# Editing an antibody Fv against a ComEA family protein

Our target is a ComEA family DNA-binding protein from an unclassified Stenotrophomonas, and we may be looking at just one domain of it.

Here is its sequence: MGLLLSGAAWTAERININTADAAALEQGLTNVGPVKAQAIVTYRRQHGPFLRVEDLTRVKGIGTATVERNRQRMTVGTRQAPTAAPSRQDVPAPVPRR

The site centres on helical residues between Thr64 and Arg73, together with the preceding loop, Lys60 to Gly63.

And here is our starting Fv, with VH and VL each numbered sequentially: VH: QVQLVQSGAEVKKPGESVKVSCKASGYTSTSDLIHWVRQAPGQGLEWMGWIDLYDGSTQYNEKFKGRVTITADKSTSTAYMELSSLRSEDTAVYYCARERNGNYYWGQGTTVTVSS VL: DIQMTQSPSSLSASVGDRVTITCKASQNVDDDLAWYQQKPGKAPKLLISSASSLQSGVPSRFSGSGSGTDFTLTISSLQPEDFATYFCQQDYDLPFTFGQGTKVEIK

Predicted starting complex, target first:
């Protein structure tokens, strides 16, 4: 058994609604059961990642109450903040080759 | 399993404040919401707000315009609702309700009477 | 705020009757609609969540239906313990809002 569990470590993390699978969403979000969790995953696969947690309301069955119940438990991930380096525009980067 | 016991009835005058307590017994969870809901005599239910026991964050019905404050003390498993600048229309039974995974556990209610 | 309007506001019925109560939301709430039963001097009791999901321990004579803006609570065969006031509630958007209630009385 190599896993060390610490109460402080698991109380600090938010769930990433763009990368978590349906099981993780269901476990990590209040008032999100298997159907709503799968709907979130399906929606982001079809429409691209959520830009804000509020955009969860675009998923069928998710209203503002569910978003607000979970606001402190969710993240969309981070967009890199502009650096203090030279005067580059803060516009989205070009679409990466992939 | 989870039981909620609220503080006793209060009689107040307009302009005063009231603070109602709601103590959970049986067990506690850090992922629950504690709601406060009131019911004026012969009327329907009105949601006042909640506190998230996970991080202490709150949501309020804007109707109360900053007159309501909801707090919790995890060490005593007790939530509180304070309503300030009381008016006669604040006469109601005040309920706490603990929400966990879509289940609701209600306190017995606390009657607050506001009269001059 | 989403307004919830119940019909009727009261009704009289006999034991064994089929009772139907409706709830209309002023805007779409999907299936985020709950039904509560409340007896005098008691806290509300959740009967149905998500428009049609019967809560544990609630008798099967209770059923809920509908989605979007129009919802129905049905009691298929009214029992003496069912004389109470019934409320719908949406939990789709904040603030949560309740219908004004429907009182079911003995005829």
């Amino acid at each position: 058994m190599g896993l060390l569990l610490s109460g402080a470590a698991w109380t600090a993390e938010r769930i990433n609604i763009n990368t978590a699978d349906a099981a993780a969403l269901e476990q990590g979000l209040t008032n999100v059961g298997p159907v709503k969790a799968q709907a979130i995953v399906t929606y982001r696969r079809q429409h691209g990642p959520f830009l804000r947690v509020e955009d969860l309301t675009r998923v069928k069955g998710i209203g503002t109450a569910t978003v607000e119940r979970n606001r402190q438990r969710m993240t969309v991930g981070t967009r890199q903040a502009p650096t203090a380096a030279p005067s580059r525009q803060d516009v989205p980067a070009p679409v990466p080759r992939r | 399993q989870v039981q909620l016991v609220q503080s006793g009835a209060e009689v107040k005058k307009p302009g005063e404040s009231v603070k109602v307590s709601c103590k959970a017994s049986g067990y506690t969870s850090t992922s629950d919401l504690i709601h406060w809901v009131r019911q004026a005599p012969g009327q329907g239910l009105e949601w006042m707000g909640w506190i998230d026991l996970y991080d202490g964050s709150t949501q309020y019905n804007e109707k109360f315009k900053g007159r309501v404050t909801i707090t919790a003390d995890k060490s005593t498993s007790t939530a509180y609702m304070e309503l300030s600048s009381l008016r006669s229309e604040d006469t109601a039974v005040y309920y706490c309700a603990r929400e966990r995974n879509g289940n609701y556990y209600w306190g017995q209610g606390t009657t607050v009477t506001v009269s001059s | 705020d989403i307004q919830m309007t119940q019909s009727p506001s009261s009704l009289s019925a006999s034991v064994g009757d089929r009772v139907t109560i409706t709830c209309k939301a002023s805007q779409n709430v999907d299936d985020d609609l709950a039904w509560y039963q409340q007896k005098p001097g008691k806290a509300p009791k959740l009967l149905i969540s998500s428009a049609s999901s019967l809560q544990s321990g609630v008798p099967s004579r209770f059923s809920g239906s509908g989605s979007g803006t129009d919802f129905t609570l049905t009691i298929s065969s009214l029992q003496p313990e069912d004389f109470a006031t019934y409320f719908c509630q949406q939990d789709y958007d904040l603030p949560f809002t309740f219908g004004q209630g429907t009182k079911v009385e003995i005829k």

Every structure and outcome you will meet is computed, and none comes from an assay. We compare each variant with the parent, the best design so far, and only an improvement replaces it. Our first parent has no reliably predicted position on the target.

## 1. VH Asp52Phe + VL Asp91Val

The predicted consequence of VH Asp52Phe + VL Asp91Val for complex formation is a loss. Acids in CDR-H2 and CDR-L3 both become hydrophobic. Neither parent nor variant docks convincingly, so we have no contacts to consult and cannot divide the blame.

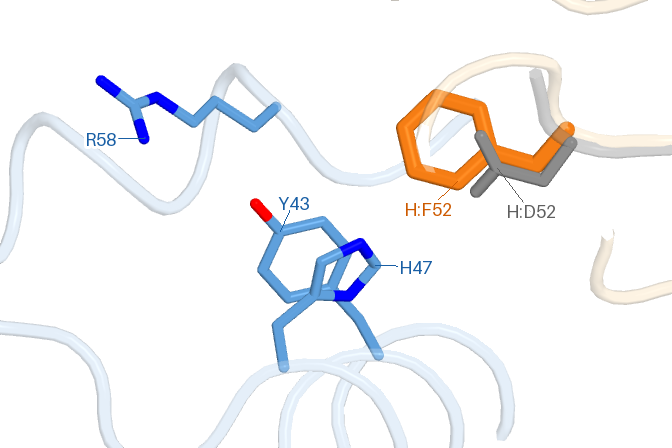
VH Asp52Phe near target Tyr43, His47 and Arg58, with the parent laid onto the variant's pose, the old side chain gray, the new one orange and target residues blue. Throughout, dashed lines are the polar contacts of just the one model drawn; only those that persist from model to model count as bonds in the text.

## 2. VH Trp50His

In the VH Trp50His variant, predicted recognition of the target is poorer than in the parent. This CDR-H2 edit trades a broad aromatic surface for a smaller, more polar ring. The pose stays uncertain, so lost packing is only a guess.

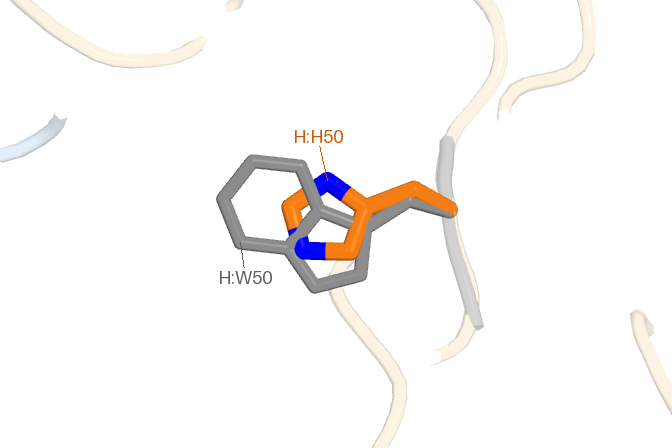
VH Trp50His, with the parent laid onto the variant's pose and no target residue close enough to draw.

## 3. VH Glu99Trp

Under VH Glu99Trp, predicted affinity moves downward. CDR-H3 gives up a negative charge and takes on considerable bulk. With no trustworthy pose, we cannot tell which matters.

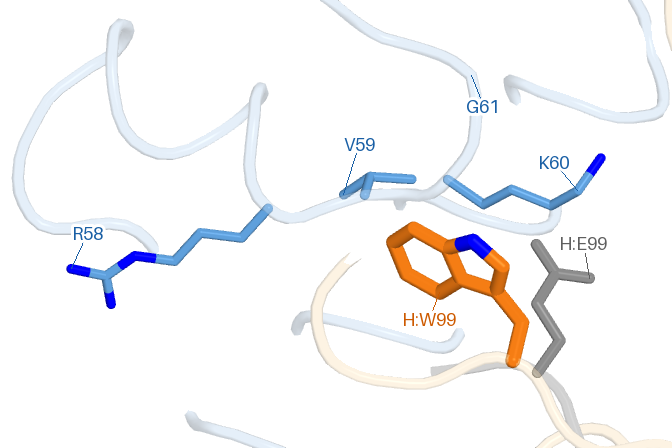
VH Glu99Trp near target Arg58, Val59, Lys60 and Gly61, with the parent laid onto the variant's pose.

## 4. VH Leu33Gly

For this binder, VH Leu33Gly is predicted to hinder binding. Glycine strips a hydrophobic side chain from CDR-H1 and frees the backbone. Either could be costly, but the complex remains too uncertain to say.

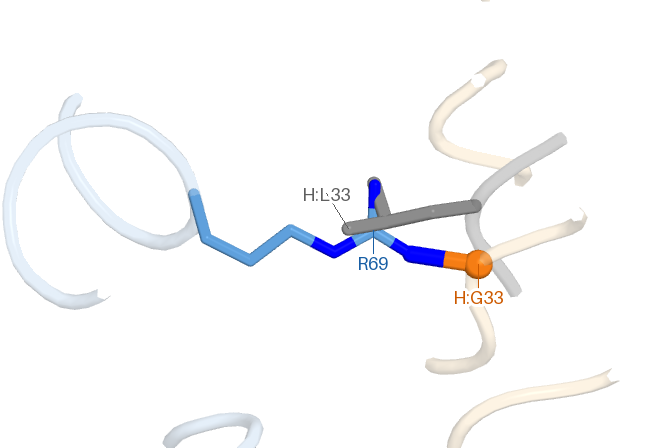
VH Leu33Gly with target Arg69.

## 5. VL Leu94Glu

The expected effect of VL Leu94Glu on complex formation is a loss. It adds another acid to a CDR-L3 that already carries Asp91 and Asp93. Again, there are no dependable contacts to explain the result.

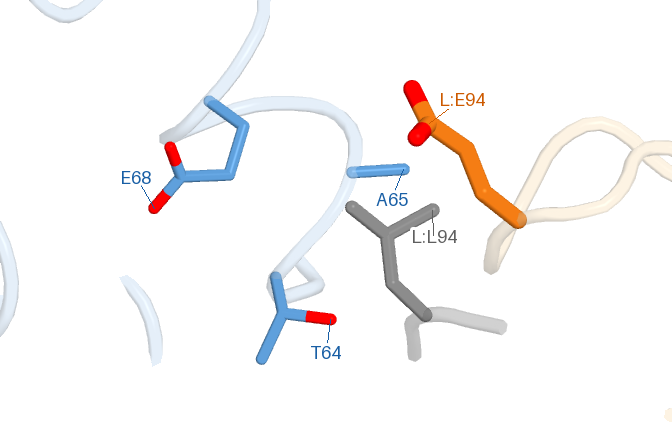
VL Leu94Glu with target Thr64, Ala65 and Glu68.

## 6. VH Ser57Gln + VH Glu99Ala

With VH Ser57Gln + VH Glu99Ala, modelled recognition falls below the parent's. We lengthen a polar side chain in CDR-H2 and remove the CDR-H3 acid, still without a settled pose. Both variants lacking Glu99 fare worse, although here the other edit could be responsible.

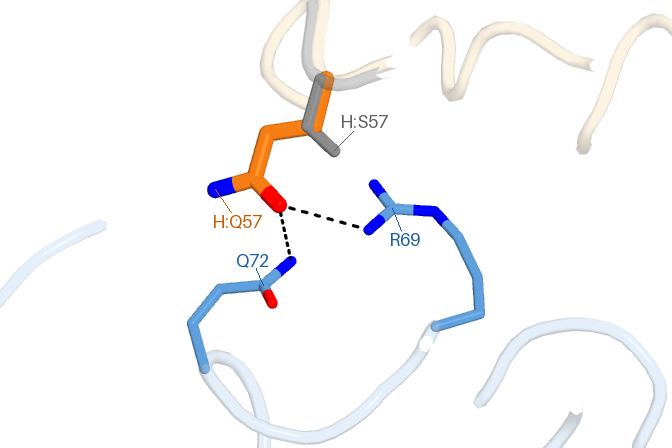
VH Ser57Gln near target Arg69 and Gln72, with the parent laid onto the variant's pose.

## 7. VL Asp32Tyr + VL Leu94Arg

Under VL Asp32Tyr + VL Leu94Arg, computed affinity drops. CDR-L1 swaps an acid for an aromatic ring, and CDR-L3 gains a positive charge. No clear docking emerges, and we cannot separate their effects.

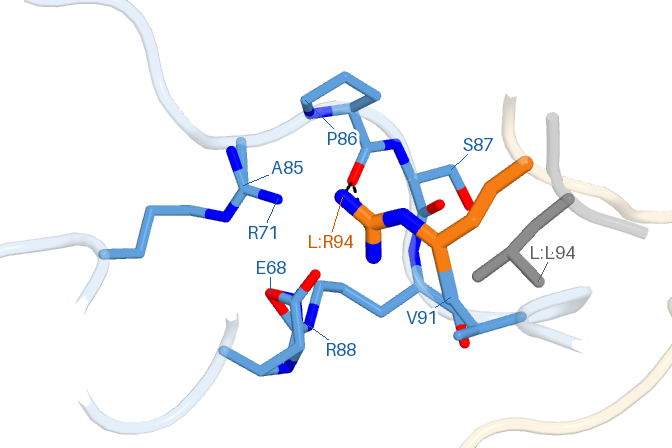
VL Leu94Arg near target Glu68, Arg71 and Arg88, with the parent laid onto the variant's pose.

## 8. VH Trp50Leu

VH Trp50Leu is expected to hinder binding. The pose is still unresolved, but leucine is hydrophobic and, like histidine, does worse than tryptophan. We might infer that the large ring itself matters. Our parent remains the starting design.

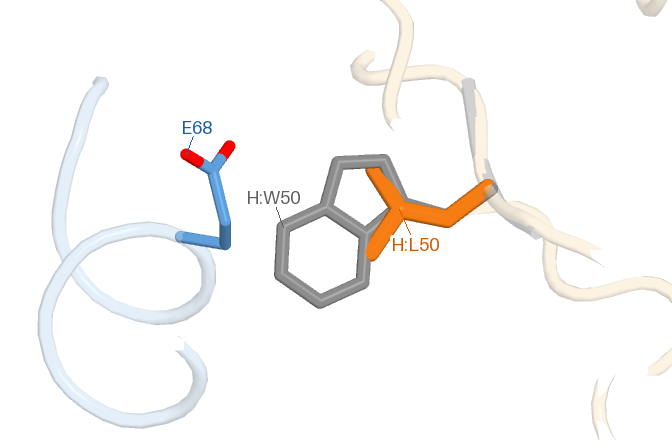
VH Trp50Leu near target Glu68, with the parent laid onto the variant's pose.

## 9. VH Asp55Lys

The predicted consequence of VH Asp55Lys for complex formation is a gain, and this variant becomes the parent. With the charge reversed in CDR-H2, we now have a credible pose. Lys55 packs against target Gln72, yet it also sits near target Arg14, which should repel it. The local contacts explain the gain only partly.

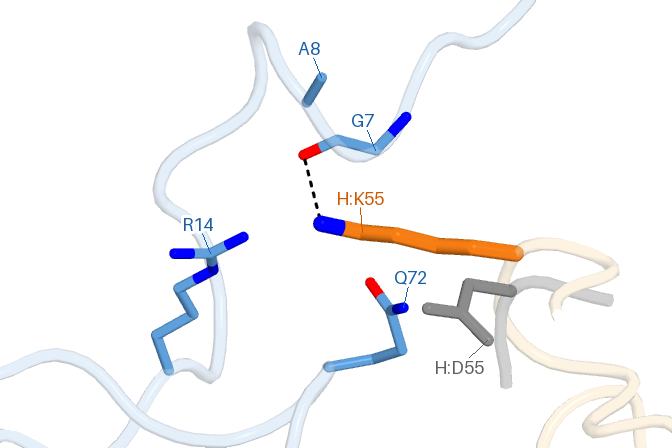
VH Asp55Lys with target Gly7, Ala8, Arg14 and Gln72.

## 10. VH Leu33Phe

In the VH Leu33Phe variant, predicted recognition improves on the parent, so we carry this edit forward too. Leucine rests against target Arg69. Phenylalanine keeps that contact and reaches target Arg73, although VL Phe96 loses its packing on Arg69.

Aromatic rings pack well against arginine's long chain and flat charged tip. Since glycine does worse than leucine here and phenylalanine better, the position seems to reward packing surface.

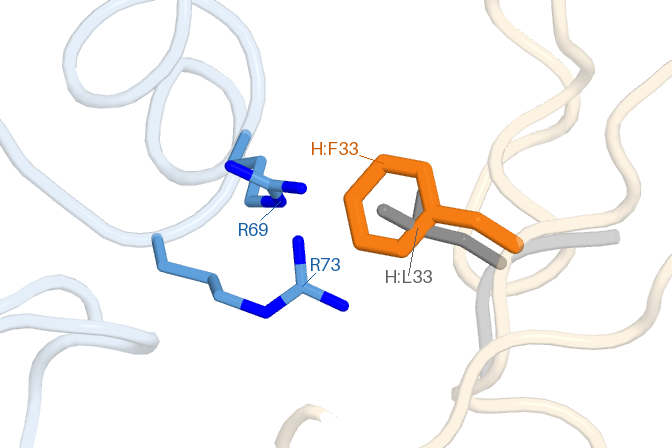
VH Leu33Phe with target Arg69 and Arg73.

## 11. VH Trp50Tyr

Under VH Trp50Tyr, predicted affinity moves sharply downward. In the parent, Trp50 lies against target Glu68 and Arg69; with tyrosine, the whole pose becomes unreliable. Histidine, leucine and tyrosine are all smaller than tryptophan, so its breadth is probably what suits this stretch of helix.

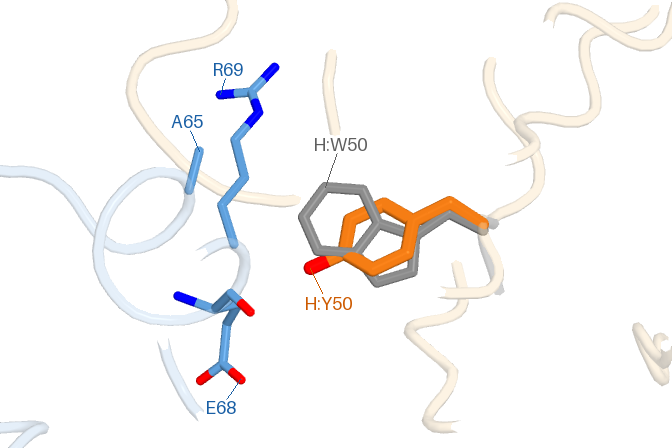
VH Trp50Tyr near target Ala65, Glu68 and Arg69, with the variant laid onto the parent's pose.

## 12. VL Asp91Ile

VL Asp91Ile is predicted to hinder binding severely. Asp91, in CDR-L3, forms a salt bridge with target Arg69, and with isoleucine the Fv no longer docks convincingly. An arginine surrounded by packing side chains likely needs its charge balanced, which isoleucine cannot do.

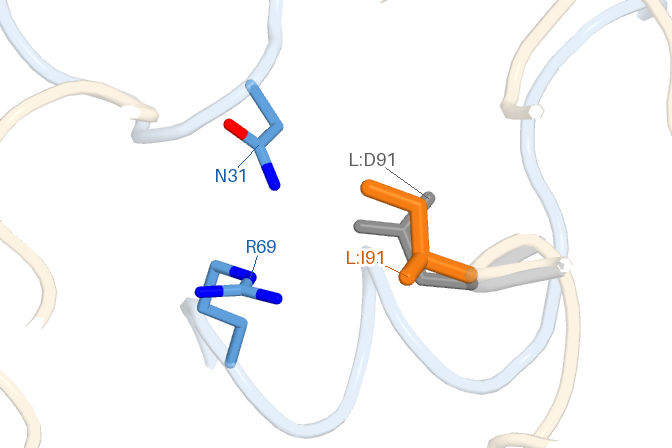
VL Asp91Ile with target Asn31 and Arg69.

## 13. VL Asp91Val

For complex formation, VL Asp91Val means a predicted loss. A pose survives, but the salt bridge to target Arg69 is gone, and valine only grazes target Ala65. VH Tyr104 also loses its hydrogen bond to Arg69.

New packing, VH Tyr54 on target Thr11 and VL Asp93 on target Thr64, does not compensate. Valine may be easier to accommodate than the larger isoleucine, but both results point to a need for the acid.

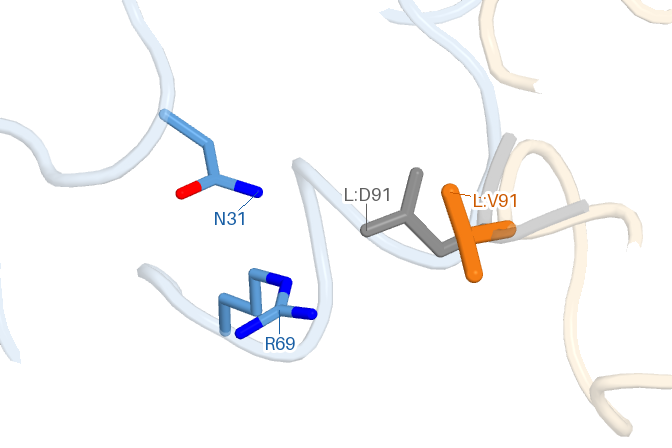
VL Asp91Val with target Asn31 and Arg69.

## 14. VH Tyr54His

In the VH Tyr54His variant, predicted recognition roughly equals the parent's, so we keep tyrosine. That CDR-H2 ring packs against target Gln72 and Arg73, whereas histidine just brushes Arg73. Apparently, this packing contributes little.

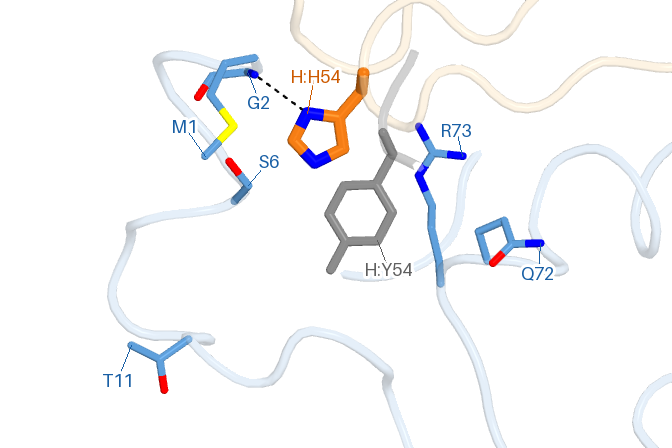
VH Tyr54His with target Thr11, Gln72 and Arg73 among its neighbours.

## 15. VH Gln59Arg + VL Leu94Lys

Under VH Gln59Arg + VL Leu94Lys, expected affinity falls steeply. In the parent, Gln59 of CDR-H2 hydrogen-bonds to target Glu68 and packs against it. Leu94 covers target Ala65 and Glu68 while its backbone hydrogen-bonds to target Thr64. The variant has no dependable pose.

You might expect positive charges to suit a glutamate, but these long side chains may disrupt a close fit. We cannot say which edit does the damage.

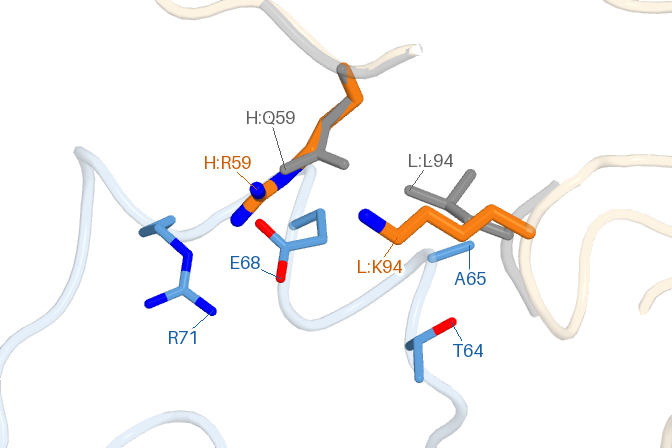
VH Gln59Arg + VL Leu94Lys near target Thr64, Ala65, Glu68 and Arg71, with the variant laid onto the parent's pose.

## 16. VH Lys55Asp

VH Lys55Asp, which restores the original residue, is predicted to hinder binding. Lysine sits near the like-charged target Arg14, while aspartate removes that repulsion and packs on target Gln72. On contacts alone we would expect a gain, so they don't explain this result. Still, lysine comes out ahead with either leucine or phenylalanine at VH 33, and it stays.

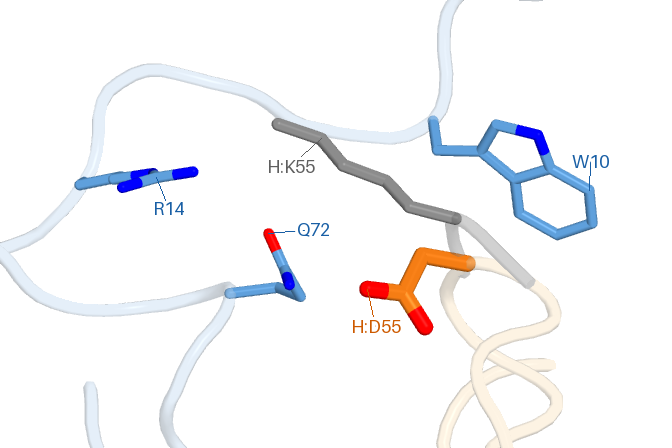
VH Lys55Asp with target Trp10, Arg14 and Gln72.

## 17. VL Asp32Ile + VL Phe96Leu

The predicted consequence of VL Asp32Ile + VL Phe96Leu for complex formation is a large gain, giving us a new parent. In CDR-L1, Asp32's salt bridge to target Lys36 gives way to isoleucine's light contact with Lys36 and target Gly61. In CDR-L3, Phe96 packs on target Ala65, whereas leucine only skims Ala65 and Arg69.

Elsewhere, VL Asp93 gains packing on target Thr64, and VH Lys55 is no longer close to target Arg14. VH Phe33 loses its packing on target Arg73, as does VL Tyr92 on Gly61.

The edited residues' own contacts don't account for such a gain. Perhaps the Fv settles into a better position overall, but neither edit can be credited alone.

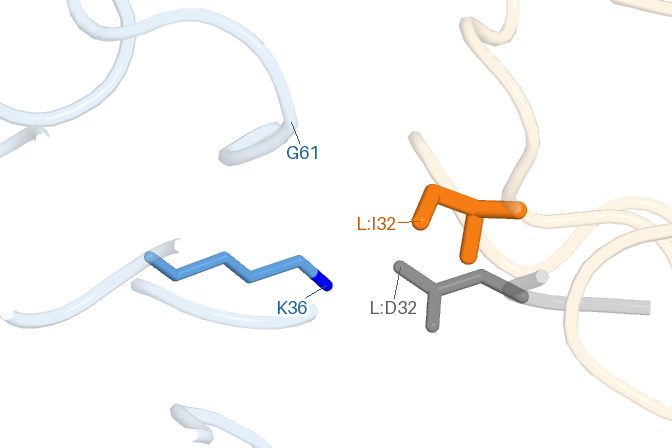
VL Asp32Ile with target Lys36 and Gly61.

## 18. VH Tyr54Gly + VL Tyr92Leu

With VH Tyr54Gly + VL Tyr92Leu, modelled recognition is about level with the parent's, and we adopt neither edit. Tyr54 by now only grazes target Trp10 and Arg73, and glycine makes no lasting contact.

In CDR-L3, Leu92 keeps tyrosine's packing on target Ile62 and Gly63, along with its backbone-to-backbone hydrogen bonds to Thr64 and Ala65. Both Leu92 and VL Ile32 now pack on target Gly61, while VL Asp93 loses its packing on Thr64. The backbone bonds need no particular side chain, which may explain the tolerance, though the edits could also offset each other.

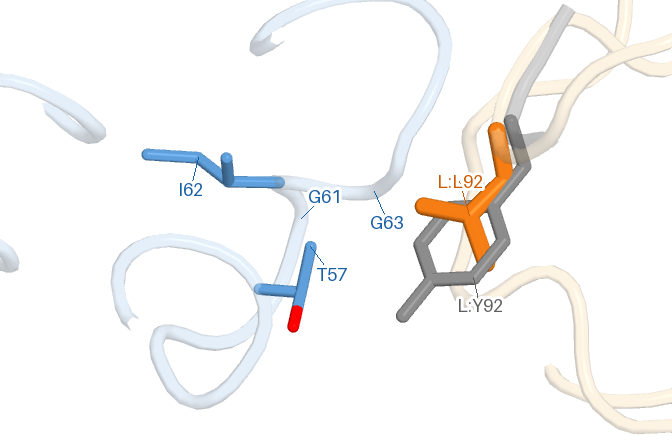
VL Tyr92Leu with target Thr57, Gly61, Ile62 and Gly63.

## What this target wants

Our best design is variant 17, carrying VH Leu33Phe + VH Asp55Lys + VL Asp32Ile + VL Phe96Leu. It docks with confidence and is predicted to bind far better than the start.

Here is its sequence: VH: QVQLVQSGAEVKKPGESVKVSCKASGYTSTSDFIHWVRQAPGQGLEWMGWIDLYKGSTQYNEKFKGRVTITADKSTSTAYMELSSLRSEDTAVYYCARERNGNYYWGQGTTVTVSS VL: DIQMTQSPSSLSASVGDRVTITCKASQNVDDILAWYQQKPGKAPKLLISSASSLQSGVPSRFSGSGSGTDFTLTISSLQPEDFATYFCQQDYDLPLTFGQGTKVEIK

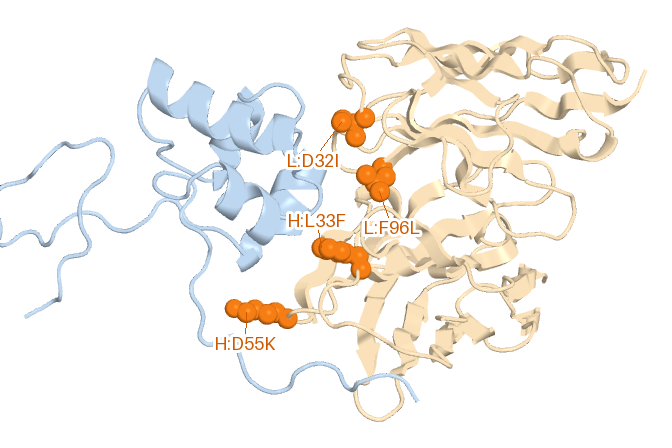
The whole final complex, with the target pale blue, the binder pale orange and side chains that differ from the start as orange spheres.

The predictions favor surrounding target Arg69 with acids and aromatic rings. VL Asp91 and VH Glu99 form salt bridges with it, VH Tyr104 hydrogen-bonds to it, and VH Phe33 and Trp50 pack against it. Nearby, VH Asp52 pairs with target Arg73, and the neutral VH Gln59 hydrogen-bonds to target Glu68.

Around target Thr64 and Ala65, they favor hydrogen bonds from the CDR-L3 residues Tyr92, Asp93 and Leu94, with the leucine adding hydrophobic packing. At the edges, VL Asp30 bonds to the backbone of target Gly61, and framework residue VH Lys74 touches target Leu5. Lysine is preferred over aspartate at VH 55, where it finally packs on target Trp10 and Gln72. VL Ile32 and Leu96 are supported as a pair, while VH 54 looks permissive, as may VL 92.

Finally, the predictions argue against shrinking VH Trp50, cutting VH 33 back to glycine, or replacing the acids at VL 91 and VH 99 with hydrophobic residues. Every variant with a charge at VL 94 also fares worse, though only glutamate is tested alone.